# A nanobody against an SCP domain-containing protein

The target is an SCP domain-containing protein from Gaeumannomyces tritici.

Target sequence: MHLPSLAVTLALLAGAAQALTPDQQKALDAHNQARKDPTLKQKRGDLSWDAGLEADAAAYARVLASKDGNLEHAKDRNDAGENLYMSFGGPGGNLFLDASNAFIGEKKLYVPACPPISMNNPAEQQAFMGYGHYTQCVWPSTSKVGMASAVSKSGKHYVVARYRPSGNMMGQSAC

Starting nanobody, numbered sequentially along the chain: QVQLQESGGGLVQPGGSLRLSCAASGTDSNSPYMGWYRQAPGKERELVASITRAGFQFYAESVEGRFTISRDNVKNTLYLQMNSLKPEDTAMYYCRDNTEKSWGQGTQVTVSS

Computed backbone of the complex, before any changes:
Amino acid sequence: MHLPSLAVTLALLAGAAQALTPDQQKALDAHNQARKDPTLKQKRGDLSWDAGLEADAAAYARVLASKDGNLEHAKDRNDAGENLYMSFGGPGGNLFLDASNAFIGEKKLYVPACPPISMNNPAEQQAFMGYGHYTQCVWPSTSKVGMASAVSKSGKHYVVARYRPSGNMMGQSAC
Amino acid sequence: QVQLQESGGGLVQPGGSLRLSCAASGTDSNSPYMGWYRQAPGKERELVASITRAGFQFYAESVEGRFTISRDNVKNTLYLQMNSLKPEDTAMYYCRDNTEKSWGQGTQVTVSS
């Protein structure tokens, strides 16, 4: 005796787009606007928000906030790029947008010269400190970003941004 | 155009502390990159510490752990907290906008032995 097989069709819901807060969306839009700058020669796509990068950023933001000190890059970023921001939480309420604008404003120190990334001496290291947040934001091969924040006991707001693939490859230009 | 005005220098004993301030004003006062430099008599001007608008800091080796750079982006003011001062920290201290390449007038720090 053979029973007919009933094929149950599972309707897979298309994955819902990650619901970003208004501040997260403003930060993403600021990055993607900077990436469309016509003075940049290389083709580059928009970044998309990545929940895994956001979760990693949140973990490290809590580390920074617990130390309540200077900004310091994480030693292990799982091959992600990293931008860091700190403020004393003044008025404005747009923490991720403010961080993104601070990174992107470093364009003044990089464009139009567009040097290859280099840190072979103290002068180059100083130069990179001035523009390296911008070049990560616009890095041609980078496709994903996630940002998170934490507040320290002294009221410092730490923002961590993580990028994948990592940018700022030695010897290459972001333009 | 940015204008920079330092304050907070003075005479202090070894081991003491001072806090320098630099008020930035003008149409370009929200610089992406600022720094403190110093010049002792007969020496070249040298970087002491720098900070981006994002708050990322760099310190010369000779001051790391003793000096703290910070900035208030609302007030457009740059700070240098100097602790555990030594006679070799005696110098004229200058604020610089590294984006506009503008300098302040300087404030004297003297650490008497």

All structures and changes in binding described here come from computation, not from measurement.

## The aromatic side chains and CDR3

The first step makes the change F56I in CDR2 of the starting design, our reference, and predicted affinity falls sharply. The binder's Phe56 lies against the target's Leu71, His73, Leu84, Met129 and His133, bridging loop, strand and helix. With isoleucine, the complex can no longer be modelled reliably. Isoleucine is hydrophobic too, but it is shorter and branches near the backbone, so it probably cannot span this site.

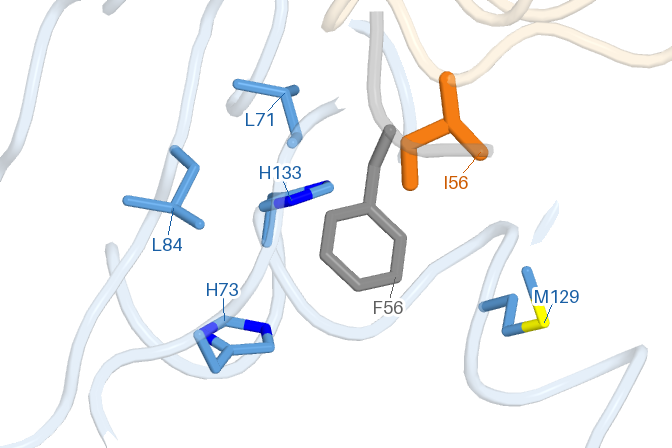
F56I beside target Leu71, His73, Leu84, Met129 and His133, with the old side chain gray, the new one orange and target residues blue. Here and below, any dashes link polar atoms that lie close in one sampled model; some don't hold up in repeat predictions, and the text doesn't count them.

With T99D in CDR3, predicted affinity is much lower. The binder's Thr99 rests against the target's helical Lys108 and Leu109, whereas the aspartate variant has no dependable placement. A nearby lysine might seem to invite an acid, but aspartate lacks threonine's methyl group and is probably costly to strip of water beside a leucine.

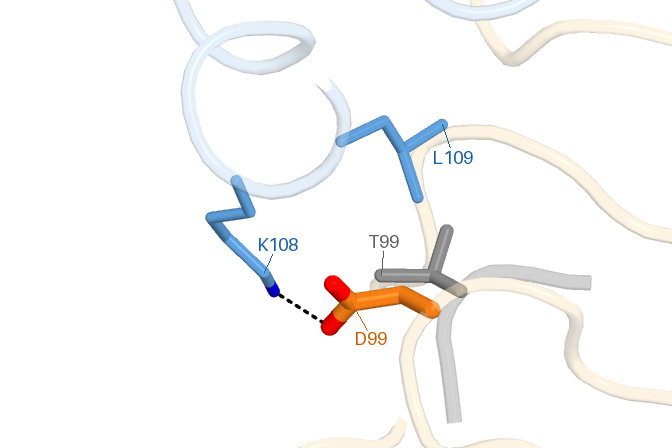
T99D with target Lys108 and Leu109.

Next comes F58K in CDR2, which brings a steep fall in predicted affinity. The binder's Phe58 ring contacts the target's Gln126, and with lysine the binding geometry becomes uncertain. A flexible, charged chain is presumably a poor substitute for a flat, nonpolar face.

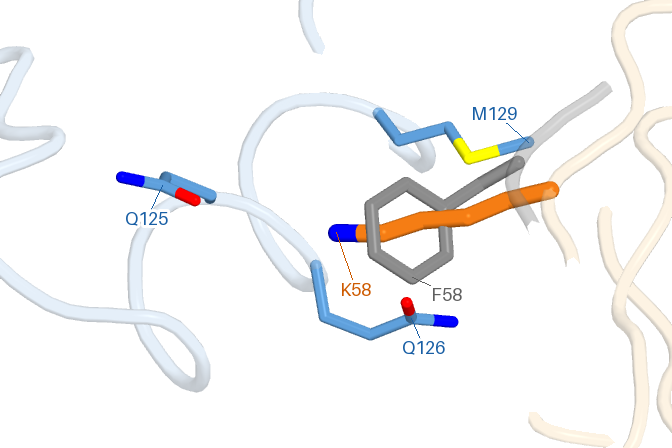
F58K near target Gln125, Gln126 and Met129.

In CDR1, Y33N leaves predicted affinity far lower. The binder's Tyr33 covers the target's Leu109, Met129 and Gly130 and hydrogen-bonds to both the backbone and side chain of Gln126. No trustworthy complex emerges with asparagine, which can make hydrogen bonds but is probably too short and polar to cover this patch.

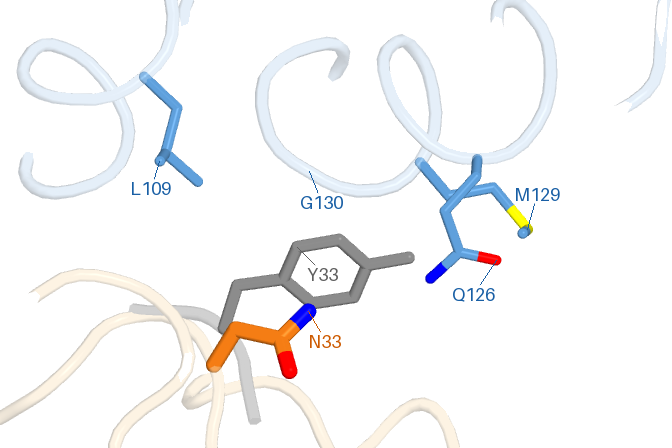
Y33N with target Leu109, Gln126, Met129 and Gly130.

## CDR2 along the target strand

Predicted affinity falls a long way with A54Y. The binder's Ala54 sits against the target's Tyr85 and Phe103, and its backbone hydrogen-bonds to that of Met86. The tyrosine variant cannot be placed with confidence. Backbone pairing holds the chains close together, which likely leaves too little room for a ring.

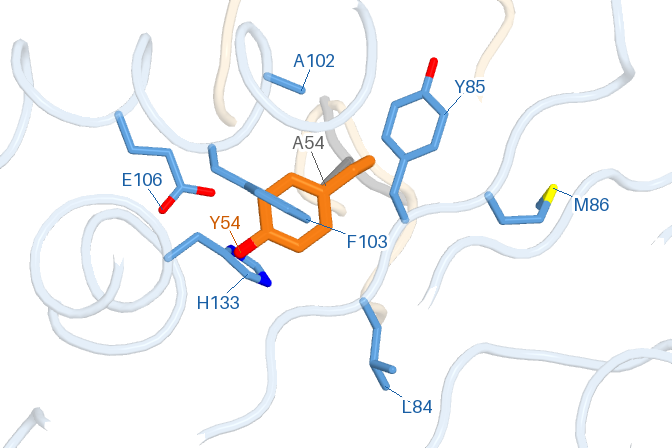
A54Y laid onto the earlier design's pose, among target residues including Leu84, Tyr85, Met86 and Phe103.

At the same position, A54S makes predicted affinity rise. Ser54 keeps the contacts with the target's Tyr85 and Phe103 and the backbone bond to Met86, and it adds a hydrogen bond to the backbone of Leu84. A hydroxyl seems small enough to fit while satisfying a polar group on the strand. This design becomes the reference.

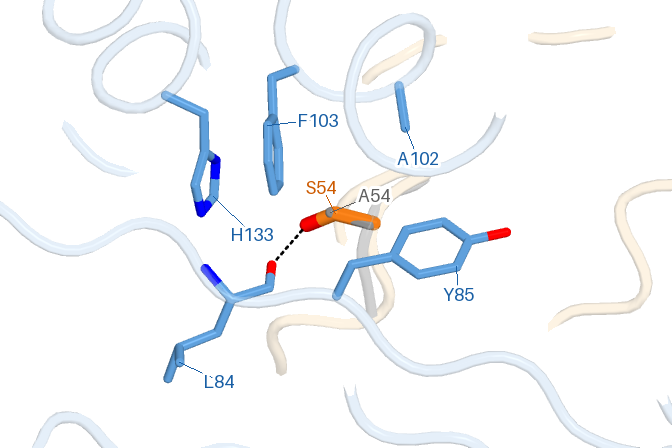
A54S with target Leu84, Tyr85, Ala102, Phe103 and His133.

## CDR2 between the target's loop and helices

F58K returns, now alongside Ser54, and predicted affinity is again far lower. In this reference the binder's Phe58 leans on the target's Met129, while the lysine variant once more has no reliable placement. The same result in both backgrounds suggests that the position needs a nonpolar surface.

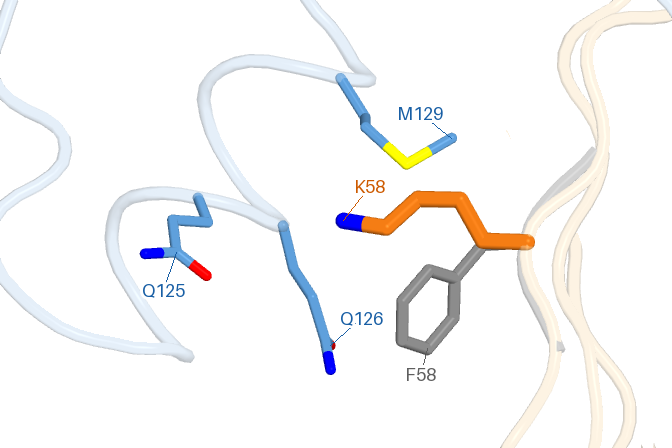
F58K laid onto the earlier design's pose, near target Gln125, Gln126 and Met129.

For G55A, predicted affinity is higher. The binder's Gly55 only grazes the target's Leu71, but Ala55 sets its methyl group against Met86. Elsewhere, binder Pro32 gains contact with target Lys108 and binder Phe56 with His133, while binder Phe58 loses Met129. The added nonpolar contact may explain the gain, as may a stiffer loop, since alanine allows fewer backbone conformations than glycine. The reference now carries A54S/G55A.

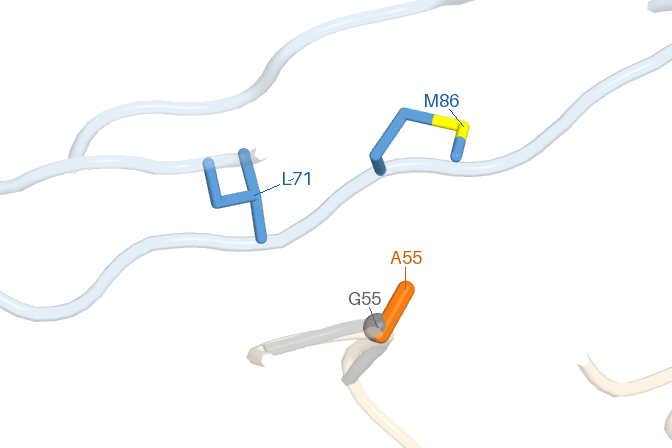
G55A with target Leu71 and Met86.

The change F56M lowers predicted affinity. The binder's Met56 reaches the same target residues as the ring did: Leu71, His73, Leu84, Met129 and His133. Farther away, binder Pro32 loses Lys108 and binder Thr99 loses Leu109. Methionine apparently has the reach that isoleucine lacks, but a rigid ring may fill the site better and give up less freedom on binding.

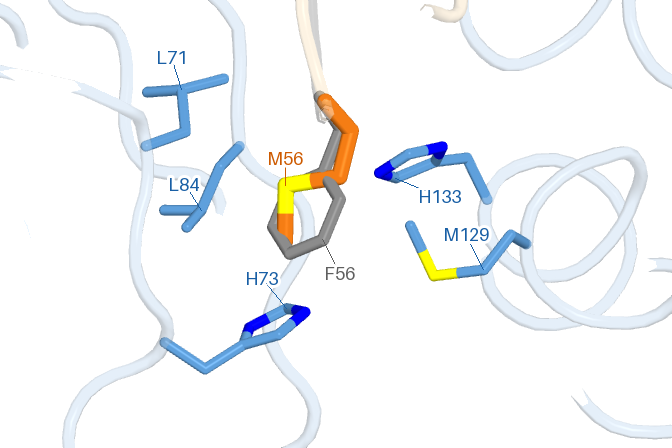
F56M with target Leu71, His73, Leu84, Met129 and His133.

## The helix from Ala102 to Leu109

Predicted affinity is lower with R53L. Arginine and leucine at this CDR2 position both touch the target's Ala102, so the contacts do not explain the difference.

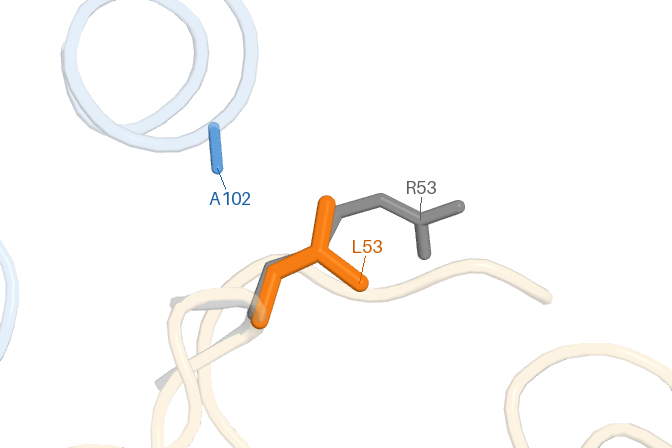
R53L beside target Ala102.

Back in CDR3, T99Y causes predicted affinity to fall. Like threonine, the binder's Tyr99 contacts the target's Lys108 and Leu109, but binder Pro32 gains Leu109 and loses Gly105. The larger ring may nudge the binder along the helix without finding a new partner of its own. Taken with the aspartate result, this suggests a preference for a compact, uncharged side chain.

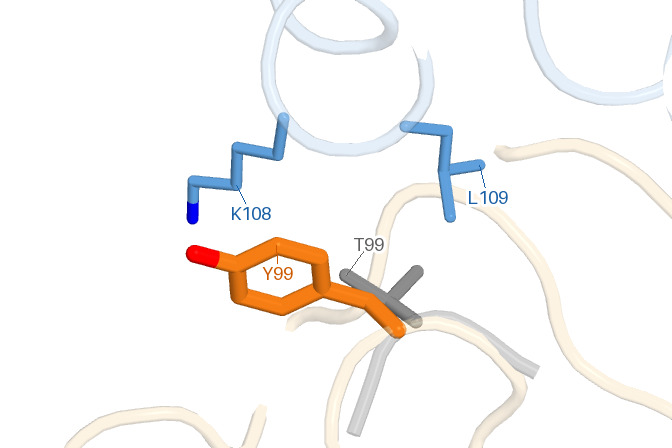
T99Y with target Lys108 and Leu109.

## CDR2 beside Phe103 and His133

S54Y makes predicted affinity fall steeply. The binder's Ser54 hydrogen-bonds to the target backbone at Leu84 and Met86 and nestles against Tyr85 and Phe103. With tyrosine, the complex is again too uncertain to interpret. Both side chains carry a hydroxyl, so bulk is the likely problem.

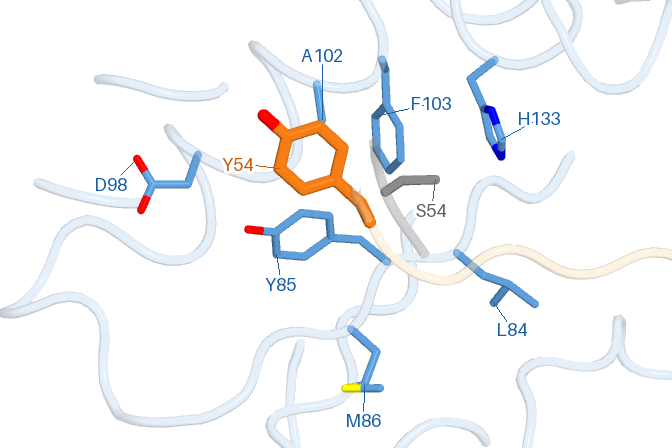
S54Y among target residues including Leu84, Tyr85, Met86, Phe103 and His133.

With T52R, predicted affinity is far lower. The binder's Thr52 only brushes the target's Glu106, Met129 and His133, and the arginine variant has no dependable binding geometry. Arginine could in principle pair with the glutamate, but it is probably too large for this space. Light contact does not necessarily mean spare room.

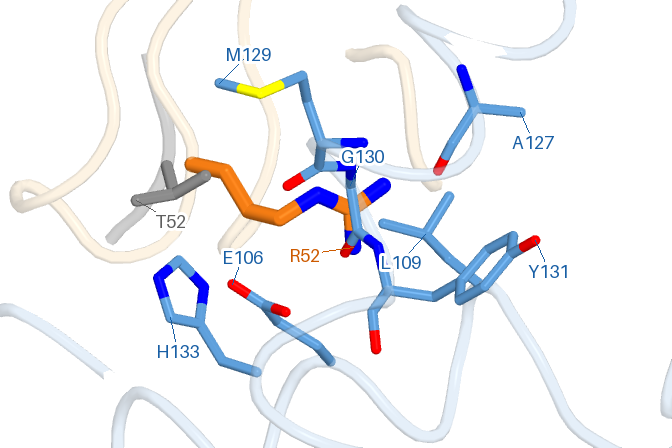
T52R laid onto the earlier design's pose, near target residues including Glu106, Met129 and His133.

## Around Gln126 and Met129

The change Y33F raises predicted affinity. In the reference, the binder's Tyr33 covers the target's Leu109, Met129 and Gly130 and hydrogen-bonds to the backbone of Gln126. Phe33 gives up that bond, keeps the other contacts and lies against Gln126, while binder Thr52 and Phe58 both gain contact with Met129. Removing the hydroxyl may let these surfaces settle closer together. Set beside Y33N, this points to the ring as the important part of the side chain. The reference becomes Y33F/A54S/G55A.

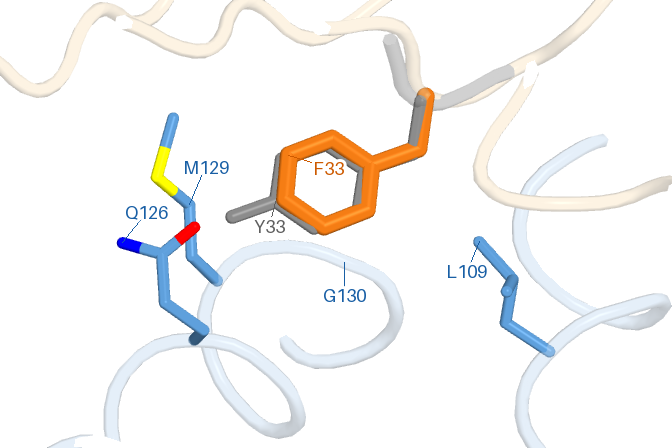
Y33F with target Leu109, Gln126, Met129 and Gly130.

A large fall in predicted affinity follows S50R in CDR2. The binder's Ser50 hydrogen-bonds to the target's Gln126, and Arg50 does too. However, binder Phe33 and the framework residue Leu47 lose contact with Gln126, and binder Thr52 loses Met129. The long side chain seems to keep its own bond while displacing its neighbours from the target.

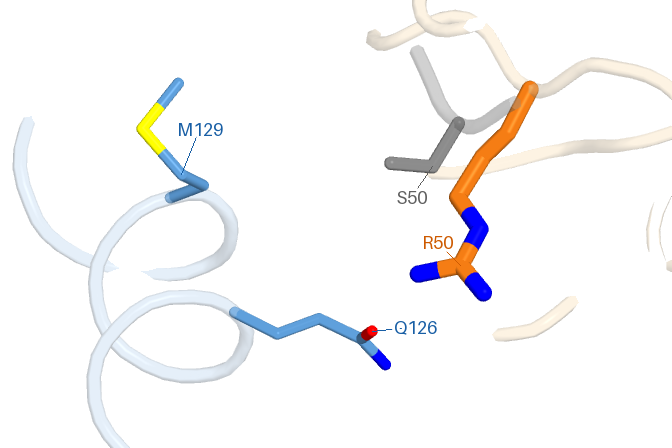
S50R with target Gln126 and Met129.

With S50G, predicted affinity is also much lower. Gly50 has no hydroxyl to bond with the target's Gln126 and makes no lasting contact. Binder Phe33 loses Gln126 and Met129, and binder Thr52 loses Met129. Serine appears to supply a hydrogen bond at just the distance that lets the surrounding residues fit, so it stays.

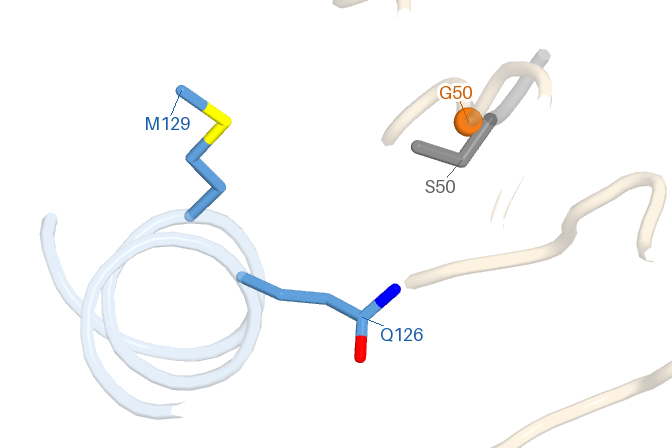
S50G with target Gln126 and Met129.

## The interface as a whole

The best design is Y33F/A54S/G55A. Its predicted affinity is far higher than that of the starting nanobody, and its interface is modelled with confidence.

Final sequence: QVQLQESGGGLVQPGGSLRLSCAASGTDSNSPFMGWYRQAPGKERELVASITRSAFQFYAESVEGRFTISRDNVKNTLYLQMNSLKPEDTAMYYCRDNTEKSWGQGTQVTVSS

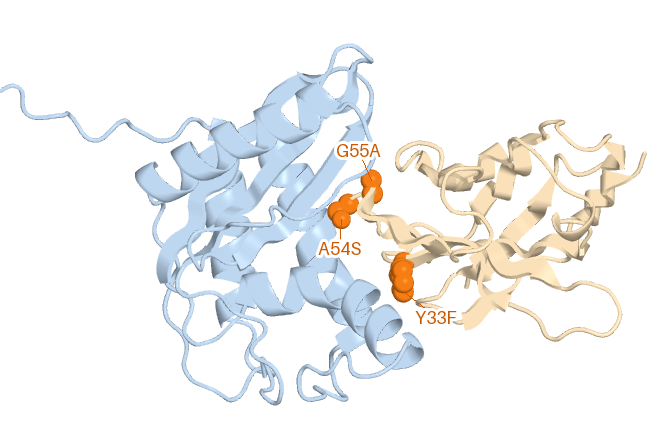
The final complex, with the target pale blue, the binder pale orange and the side chains that differ from the start shown as orange spheres.

The predictions favor aromatic rings at the binder positions surrounding the target's Met129. Phe33 also covers Leu109, Gln126 and Gly130; Phe56 reaches Leu71, His73 and Leu84; and Phe58 touches Gln126. Phenylalanine fares best among the residues tried at each, with modelled binding weakened by asparagine at 33, isoleucine or methionine at 56, and lysine at 58.

Around these rings, the predictions favor small side chains. Binder Ser54 hydrogen-bonds to the target strand at Leu84 and Met86, Ala55 adds a methyl against Met86, and Ser50 bonds to Gln126. Threonine is preferred to arginine at binder position 52, and to aspartate or tyrosine at 99. Arg53 is a longer side chain worth keeping over leucine, though the reason is unclear.

Above all, the predictions advise against bulk at binder positions 50, 52 and 54, new charges at 58 and 99, loss of the rings, and removal of the Ser50 side chain.